Scientist: The target is human interleukin-19: LRRCLISTDMHHIEESFQEIKRAIQAKDTFPNVTILSTLETLQIIKPLDVCCVTKNLLAFYVDRVFKDHQEPNPKILRKISSIANSFLYMQKTLRQCQEQRQCHCRQEATNATRVIHDNYDQLEVHAAAIKSLGELDVFLAWINKNHEVMFSA

The starting nanobody, numbered sequentially along its chain, is: QVQLVESGGGVVQPGRSLRLSCAASGFLISRNDMGWYRQAPGKQRELVAYINSDGSDIRYADSVKGRFTISRDNSKNTMYLQMNSLKPEDTAVYYCARILNSDFDLIYWGQGTQVTVSS

In silico complex, binder last:
Amino acid sequence: LRRCLISTDMHHIEESFQEIKRAIQAKDTFPNVTILSTLETLQIIKPLDVCCVTKNLLAFYVDRVFKDHQEPNPKILRKISSIANSFLYMQKTLRQCQEQRQCHCRQEATNATRVIHDNYDQLEVHAAAIKSLGELDVFLAWINKNHEVMFSA
Amino acid sequence: QVQLVESGGGVVQPGRSLRLSCAASGFLISRNDMGWYRQAPGKQRELVAYINSDGSDIRYADSVKGRFTISRDNSKNTMYLQMNSLKPEDTAVYYCARILNSDFDLIYWGQGTQVTVSS
Repeated sequence: LRRCLISTDMHHIEESFQEIKRAIQAKDTFPNVTILSTLETLQIIKPLDVCCVTKNLLAFYVDRVFKDHQEPNPKILRKISSIANSFLYMQKTLRQCQEQRQCHCRQEATNATRVIHDNYDQLEVHAAAIKSLGELDVFLAWINKNHEVMFSA
Repeated sequence: QVQLVESGGGVVQPGRSLRLSCAASGFLISRNDMGWYRQAPGKQRELVAYINSDGSDIRYADSVKGRFTISRDNSKNTMYLQMNSLKPEDTAVYYCARILNSDFDLIYWGQGTQVTVSS
């Protein structure tokens, strides 16, 4: 069985996020809400859930969060753009892996992603985007925890 | 709770028109990519019409171009499909769809409404 690598740039993403984390999270006006809430409770039963959830969350950030955000500070904007480029690279890598084997989404994993989109839609679009950027630590922690599951398949 | 409820299906003669409605609740159609799909007996579900979140990108299947028009009313959170010059090959179950990603593989489906075009 071939392993499907999730990312080779996780360290760069983590460093870039740590540089801006405090500033981004300070802008969160909805601290009692977690947009990525279902990710924190989703139990990983099969390695293909990791593939599917990773694909869906990368798409969520690329298709919505990075497009919707507004950041006036050019130093922070450059770091956000660097993170966005790393996400695009990870999407490309994951698509190549999917072409060699199918990344199946079971219903619970698909529903978890749908709830994330619903949570995002409950907030004003720019507030939702900045909050989702602040929740990158939730997503990155989830990837790091579950990376070994993909390698063991 | 997210719901998509289609209505307006029925049996019509060829050349007639129907207007399908999709009432959405639990999310805003103005912030989501939306579409109409159809599934004819023995065939796979196919995209018929697409409208992106701000309405700047509208697409149609070649088989319906010029006859079908997708639209929406954001104040009613409702999407429409105006189907003109209906043909027997348009017979299918029509589904409202909330399209969550740009690969079109993460979709929330409505229950479907039957459209039958026959003499």

Colleague: All structures and binding outcomes here come from a predictive model, not from measurement.

Scientist: The starting nanobody has no reliable placement on the target, so Asn101 in its CDR3 loop has no known partners. Quick sanity check on N101D: gain, loss, or wash?

Colleague: A predicted loss. The mutant adds a negative charge and still has no reliable placement, so contacts can't explain the drop.

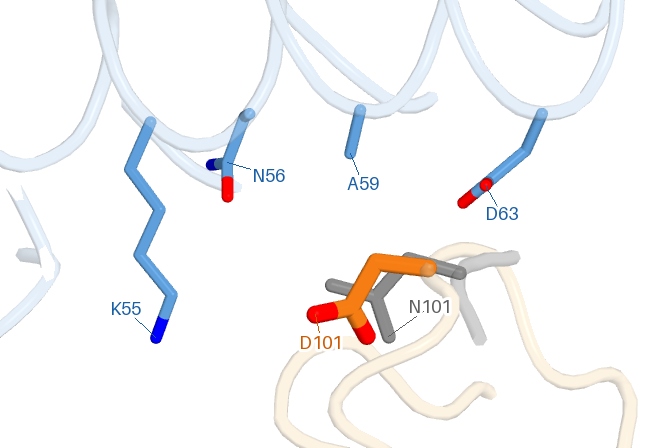
N101D, with the old side chain gray, the new one orange, and target Lys55, Asn56, Ala59 and Asp63 blue. Only one of the repeated predictions is pictured each time, with dashes for its possible hydrogen bonds; some don't hold up in repeat predictions, and the text doesn't count them.

Scientist: Leu106, also in CDR3, likewise has no defined contacts. Is the L106D mutant a stronger binder?

Colleague: No, it's predicted to bind about as well. Asp106 forms a salt bridge with target Arg114, but pairing those charges brings no clear benefit. The start remains the running best.

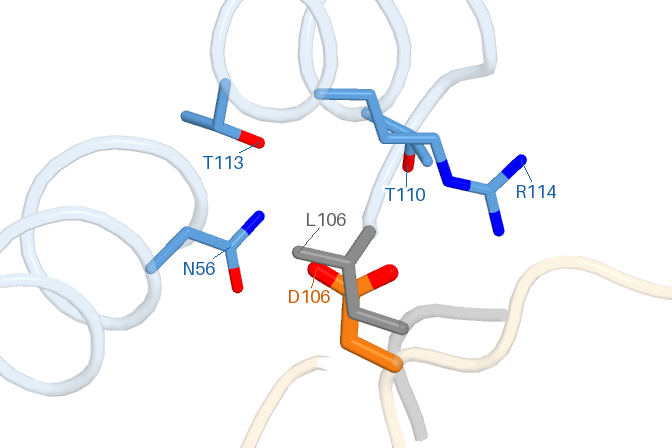
L106D beside target Asn56, Thr110, Thr113 and Arg114.

Scientist: Neither Ile29 in CDR1 nor Tyr108 in CDR3 has an assignable partner. Does I29F/Y108N favour binding or disfavour it?

Colleague: Neither, the prediction suggests, so the pair isn't kept. Phe29 makes no lasting contact, and Asn108 only grazes target Arg114.

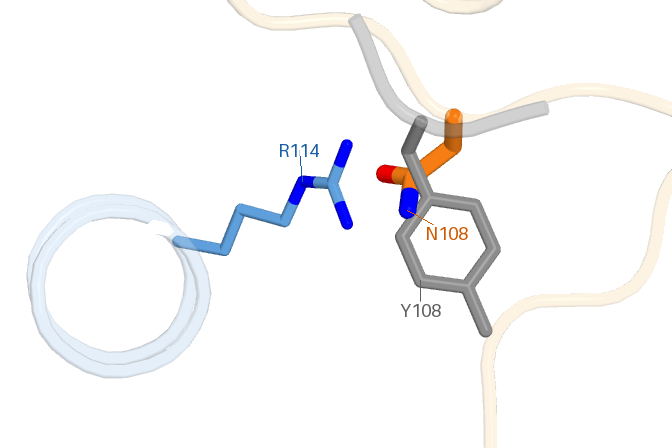
Y108N beside target Arg114.

Scientist: CDR1's Arg31 can't be located against the target either. If R31M were the only difference from the running best, would binding remain the same?

Colleague: No, it's expected to decrease. Methionine gives up arginine's charge and side-chain hydrogen-bond donors, which may matter, but there is no trustworthy complex to check that against.

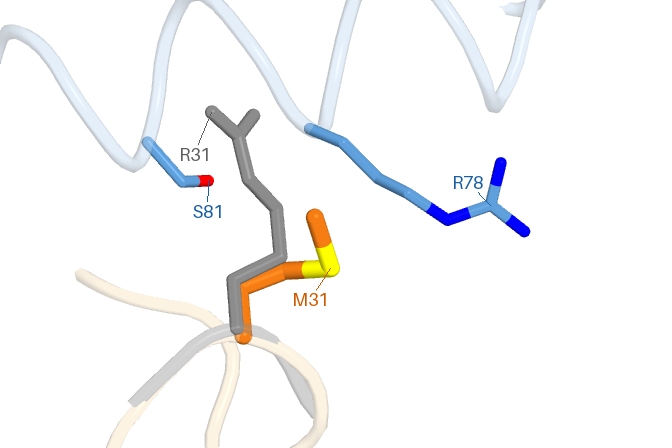
R31M near target Arg78 and Ser81, with the old binder overlaid on the new pose.

Scientist: Asp105 in CDR3 has no established contacts. Claim: the D105Y mutant is a better binder than the running best. Agree or disagree?

Colleague: Disagree; it's predicted to bind worse. With an aromatic ring replacing the small acid, the docking remains uncertain, and so does the cause.

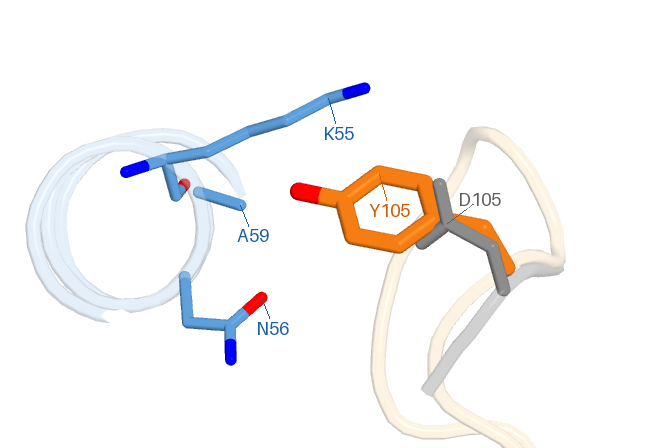
D105Y beside target Lys55, Asn56 and Ala59.

Scientist: Back to binder Asn101, its partners still unknown. Is N101L a gain, loss, or wash?

Colleague: A computed loss, again without a settled binding position. Both an acid and a hydrophobe of similar size do worse, so perhaps the loop prefers a neutral, polar amide here.

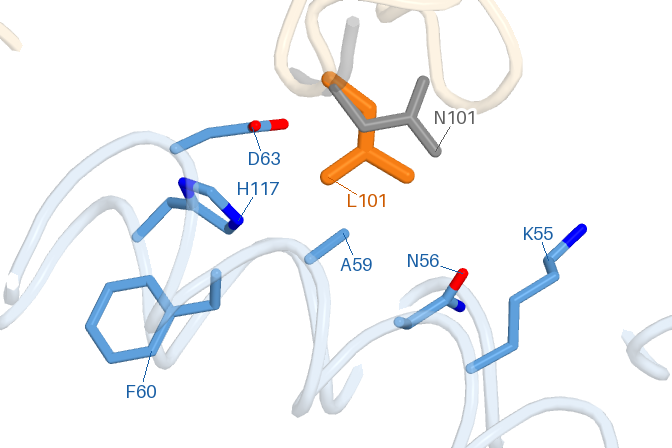
N101L among target Lys55, Asn56, Ala59, Phe60, Asp63 and His117.

Scientist: In CDR1, Phe27 lacks defined contacts, just as Arg31 does. Is the F27H/R31Q mutant a stronger binder?

Colleague: No, it's modelled as weaker. Its placement is unresolved, and I can't divide the blame between the substitutions. The running best is still the start.

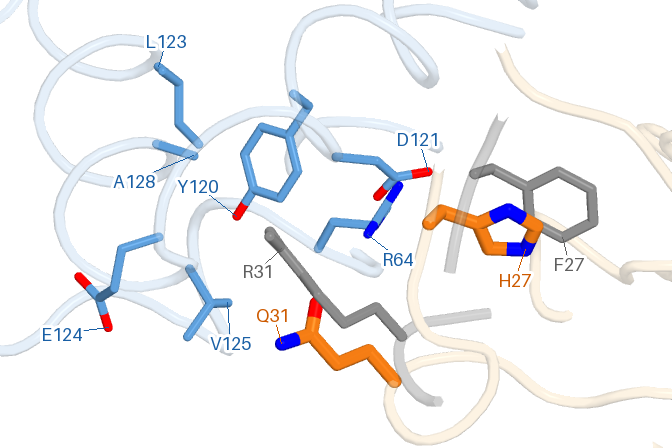
F27H/R31Q with target residues including Arg64, Tyr120, Asp121 and Val125.

Scientist: Ile107 and Tyr108 are CDR3 neighbours, neither with a known partner. Does I107V/Y108N favour binding or disfavour it?

Colleague: It strongly favours predicted binding and becomes the running best. The nanobody now has a defined placement, with the Val107 backbone hydrogen-bonding to target Arg114 and Asn108 brushing the same residue. Smaller side chains may let the loop approach that helix. Y108N brings no gain alongside I29F, but neither Y108N nor I107V appears alone, so the credit goes to the pair.

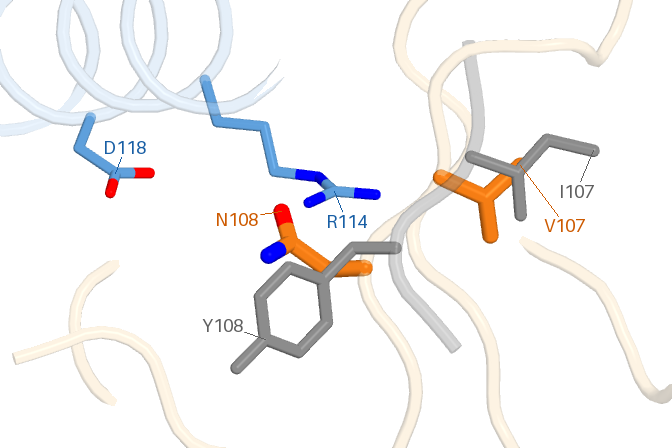
I107V/Y108N beside target Arg114 and Asp118.

Scientist: In this design, CDR1's Leu28 makes no consistent target contact. If L28A were the only difference, would binding remain the same?

Colleague: Yes, about the same in the prediction, so it isn't kept. Ala28 also finds no steady partner, which may be why trimming it matters little. Elsewhere, binder Leu106 picks up contact with target Thr110.

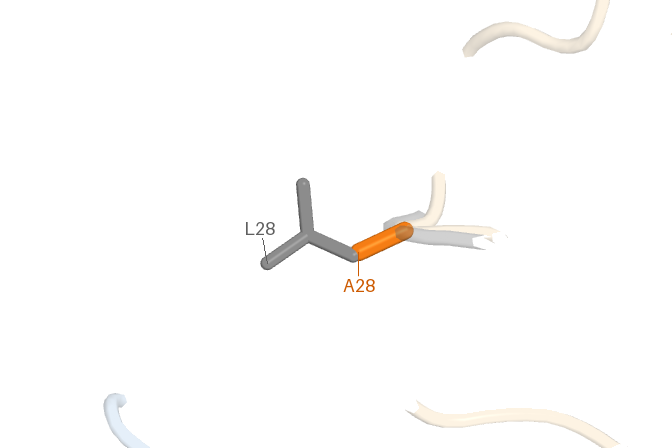
L28A, with no target residue near enough to draw.

Scientist: Binder Leu106 rests against target Thr113. Claim: the L106T mutant binds better than the running best. Agree or disagree?

Colleague: Disagree; it's predicted to bind far worse, and the defined placement disappears. Threonine is shorter, more polar and branched near the backbone, so it probably can't supply the packing this arrangement needs. Aspartate is tolerated here in the starting design, but that has no settled interface to lose.

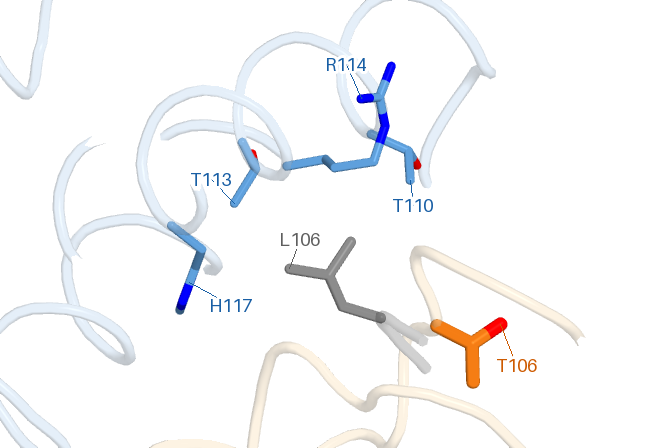
L106T beside target Thr110, Thr113, Arg114 and His117.

Scientist: Take that same leucine against target Thr113. Quick check on L106F: gain, loss, or wash?

Colleague: A slight predicted gain, and it joins the running best. Phe106 lies against target Asn56, Thr110, Thr113 and Arg114. A broad ring plausibly covers the threonine methyl groups and arginine's hydrocarbon stem better. The backbone hydrogen bond from binder Val107 to Arg114 is lost, which may limit the benefit.

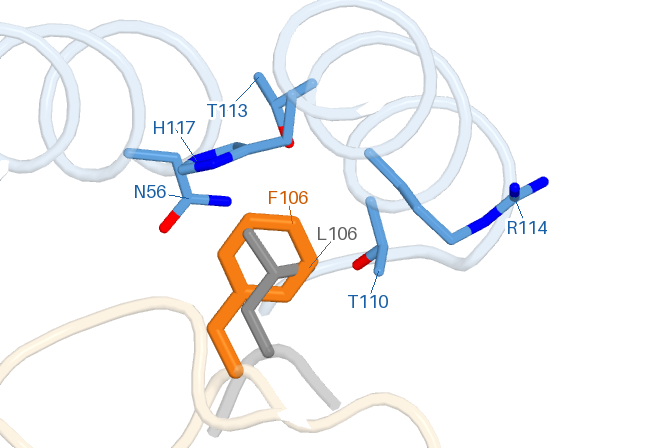
L106F among target Asn56, Thr110, Thr113, Arg114 and His117.

Scientist: With Phe106 in place, binder Leu28 still has no steady partner. Is the L28A mutant a stronger binder in this background?

Colleague: Yes, slightly stronger by prediction, and it's carried forward. Ala28 makes no consistent contact either, so the interface doesn't explain the gain. Since the same substitution is neutral alongside Leu106, I'd read little into it.

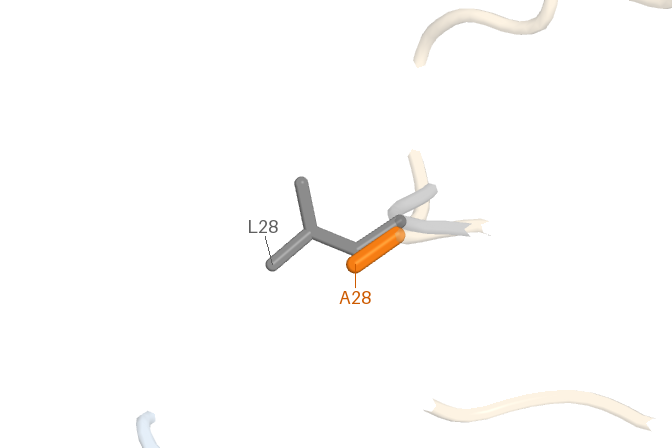
L28A, with no target residue within drawing range.

Scientist: Binder Phe27 now leans on target Asp121. Does F27N favour binding or disfavour it?

Colleague: It favours modelled binding, giving a new running best. Asn27 hydrogen-bonds to the Asp121 backbone, and a small amide probably suits this acidic spot better than a nonpolar ring. Binder Arg31 also settles against Asp121, and binder Asn32 gains a hydrogen bond to target Arg64.

There are trades. Binder Gly26 loses its backbone hydrogen bond to target Gln122, and binder Asp103 its salt bridge to target Lys55. Binder Arg98 exchanges one like-charged neighbour, target Arg64, for another, Arg114. The gain may reflect this whole rearrangement.

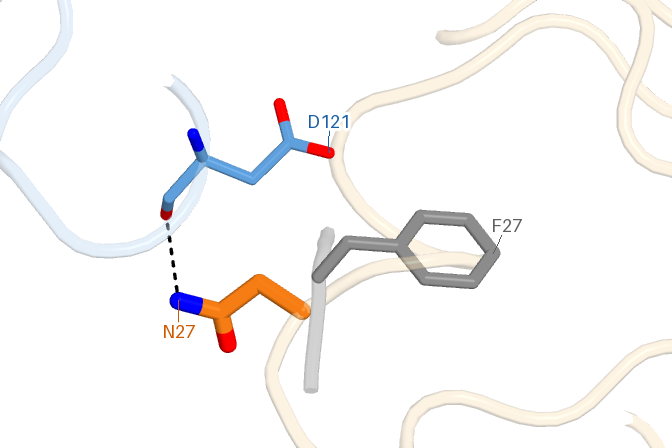
F27N beside target Asp121.

Scientist: Binder Arg31 hydrogen-bonds to the backbones of target Asp121 and Leu123 and lies against Asp121 and Val125. Its own backbone bonds to target Arg64, despite their like charges. If R31I were the only difference, would binding remain the same?

Colleague: No, it's predicted to fall sharply, leaving no dependable placement. Isoleucine has neither arginine's reach nor its side-chain donors for backbone carbonyls. Methionine also does worse in the starting design, which suggests that a hydrophobic side chain isn't enough here.

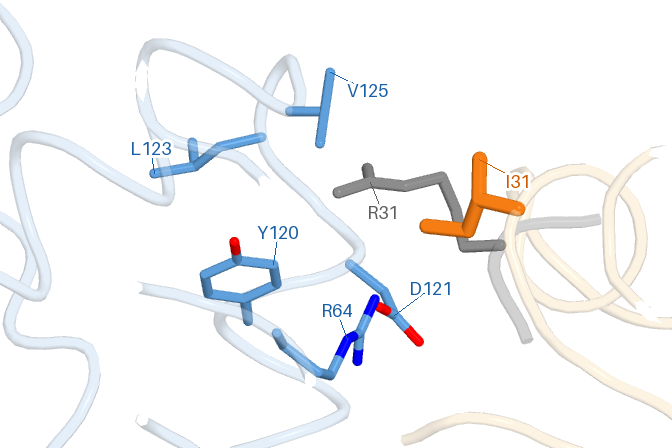
R31I among target Arg64, Tyr120, Asp121, Leu123 and Val125.

Scientist: Binder Ala28 now just skims target Asp121. Claim: the A28H mutant binds better than the running best. Agree or disagree?

Colleague: Disagree; predicted binding is about equal, so alanine stays. His28 presses against Asp121 and hydrogen-bonds to its backbone, while binder Asn27 switches from that backbone to target Asp118's. Binder Gln1 gains a hydrogen bond to target Arg114 and contact with Val115. However, binder Val2 leaves Asp118, and binder Arg31 loses its backbone bond to target Arg64. The gains and losses seem to cancel.

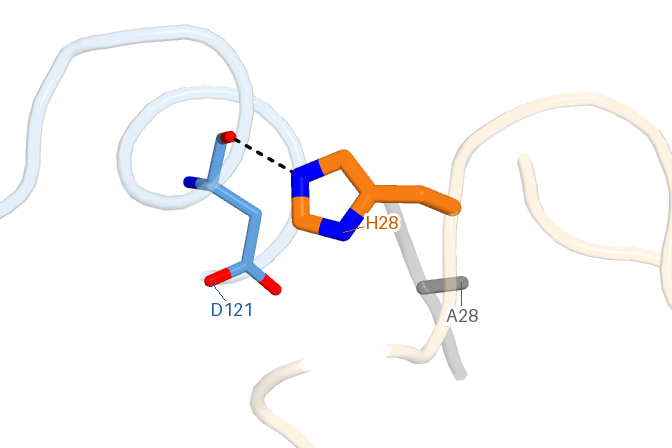
A28H beside target Asp121.

Scientist: CDR1's Asn32 hydrogen-bonds to target Arg64 and Asp121. CDR3's Arg98 forms salt bridges with target Asp118 and Asp121, though it sits near the positive Arg114. Is N32T/R98N a gain, loss, or wash?

Colleague: A large predicted loss, and the nanobody can no longer be placed with confidence. Asn98 has no charge to pair with the acids, and Thr32 may not reach the old partners. Either substitution, or both, could be responsible.

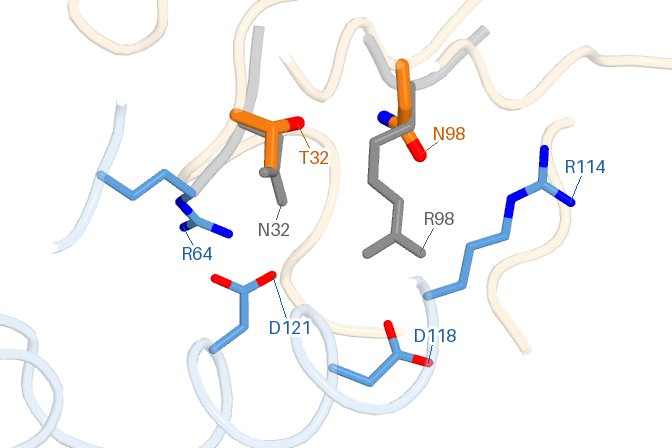
N32T/R98N among target Arg64, Arg114, Asp118 and Asp121.

Scientist: CDR3's Ser102 hydrogen-bonds to target Asp63 through both its backbone and its side chain. Is the S102H mutant a stronger binder?

Colleague: No, it's computed to be weaker. His102 rests on Asp63 without either hydrogen bond, and its bulk probably shifts the loop. Binder Asp103 moves its salt bridge from target Arg95 to Lys55, binder Leu100 gains contact with target Arg114, and binder Phe106 comes off target Thr113.

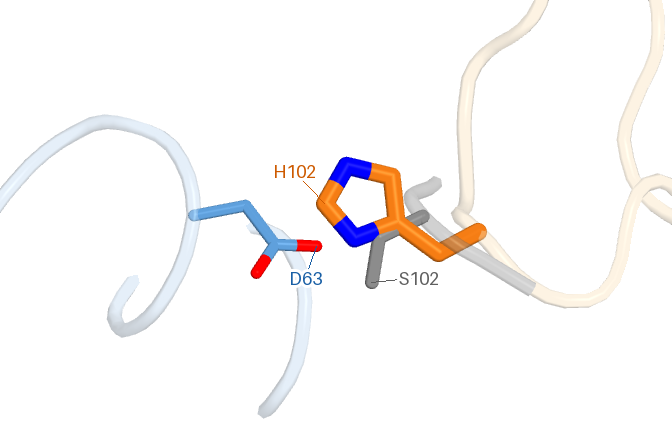
S102H beside target Asp63.

Scientist: Which design is best overall?

Colleague: The one carrying F27N/L28A/L106F/I107V/Y108N: QVQLVESGGGVVQPGRSLRLSCAASGNAISRNDMGWYRQAPGKQRELVAYINSDGSDIRYADSVKGRFTISRDNSKNTMYLQMNSLKPEDTAVYYCARILNSDFDFVNWGQGTQVTVSS

It's predicted to bind far better than the start, with moderate confidence in the interface.

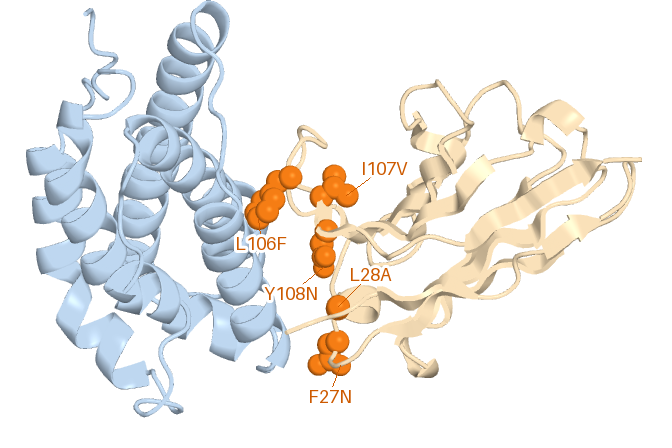
The whole final complex, with the target pale blue, the binder pale orange, and side chains that differ from the start as orange spheres.

Scientist: So what does this target want from a binder?

Colleague: The predictions favour matching the charges of a mostly helical surface. Around target Asp118 and Asp121, they favour positive charge and hydrogen-bond donors: binder Arg98 for salt bridges, Arg31 for reaching the target backbone, and small amides at 27 and 32. Target Asp63 suits the compact hydroxyl of binder Ser102, while target Arg95 and Lys55 pair with binder Asp103 and Asp105, respectively.

For packing, they favour a large hydrophobe at binder position 106, with phenylalanine slightly ahead of leucine, against target Asn56, Thr113 and Arg114. Binder Leu100 adds contact with target His117, and framework Val2 with target Asp118. The smaller Val107 and Asn108 are favoured as a pair, the latter resting on target Arg114, whereas binder position 28 is fairly permissive.

In the binder, the predictions argue against hydrophobes at 31, aspartate or leucine at 101, histidine at 102, tyrosine at 105, threonine at 106, and giving up Asn32 and Arg98 together. They favour keeping the existing polar network intact over adding contacts that displace it.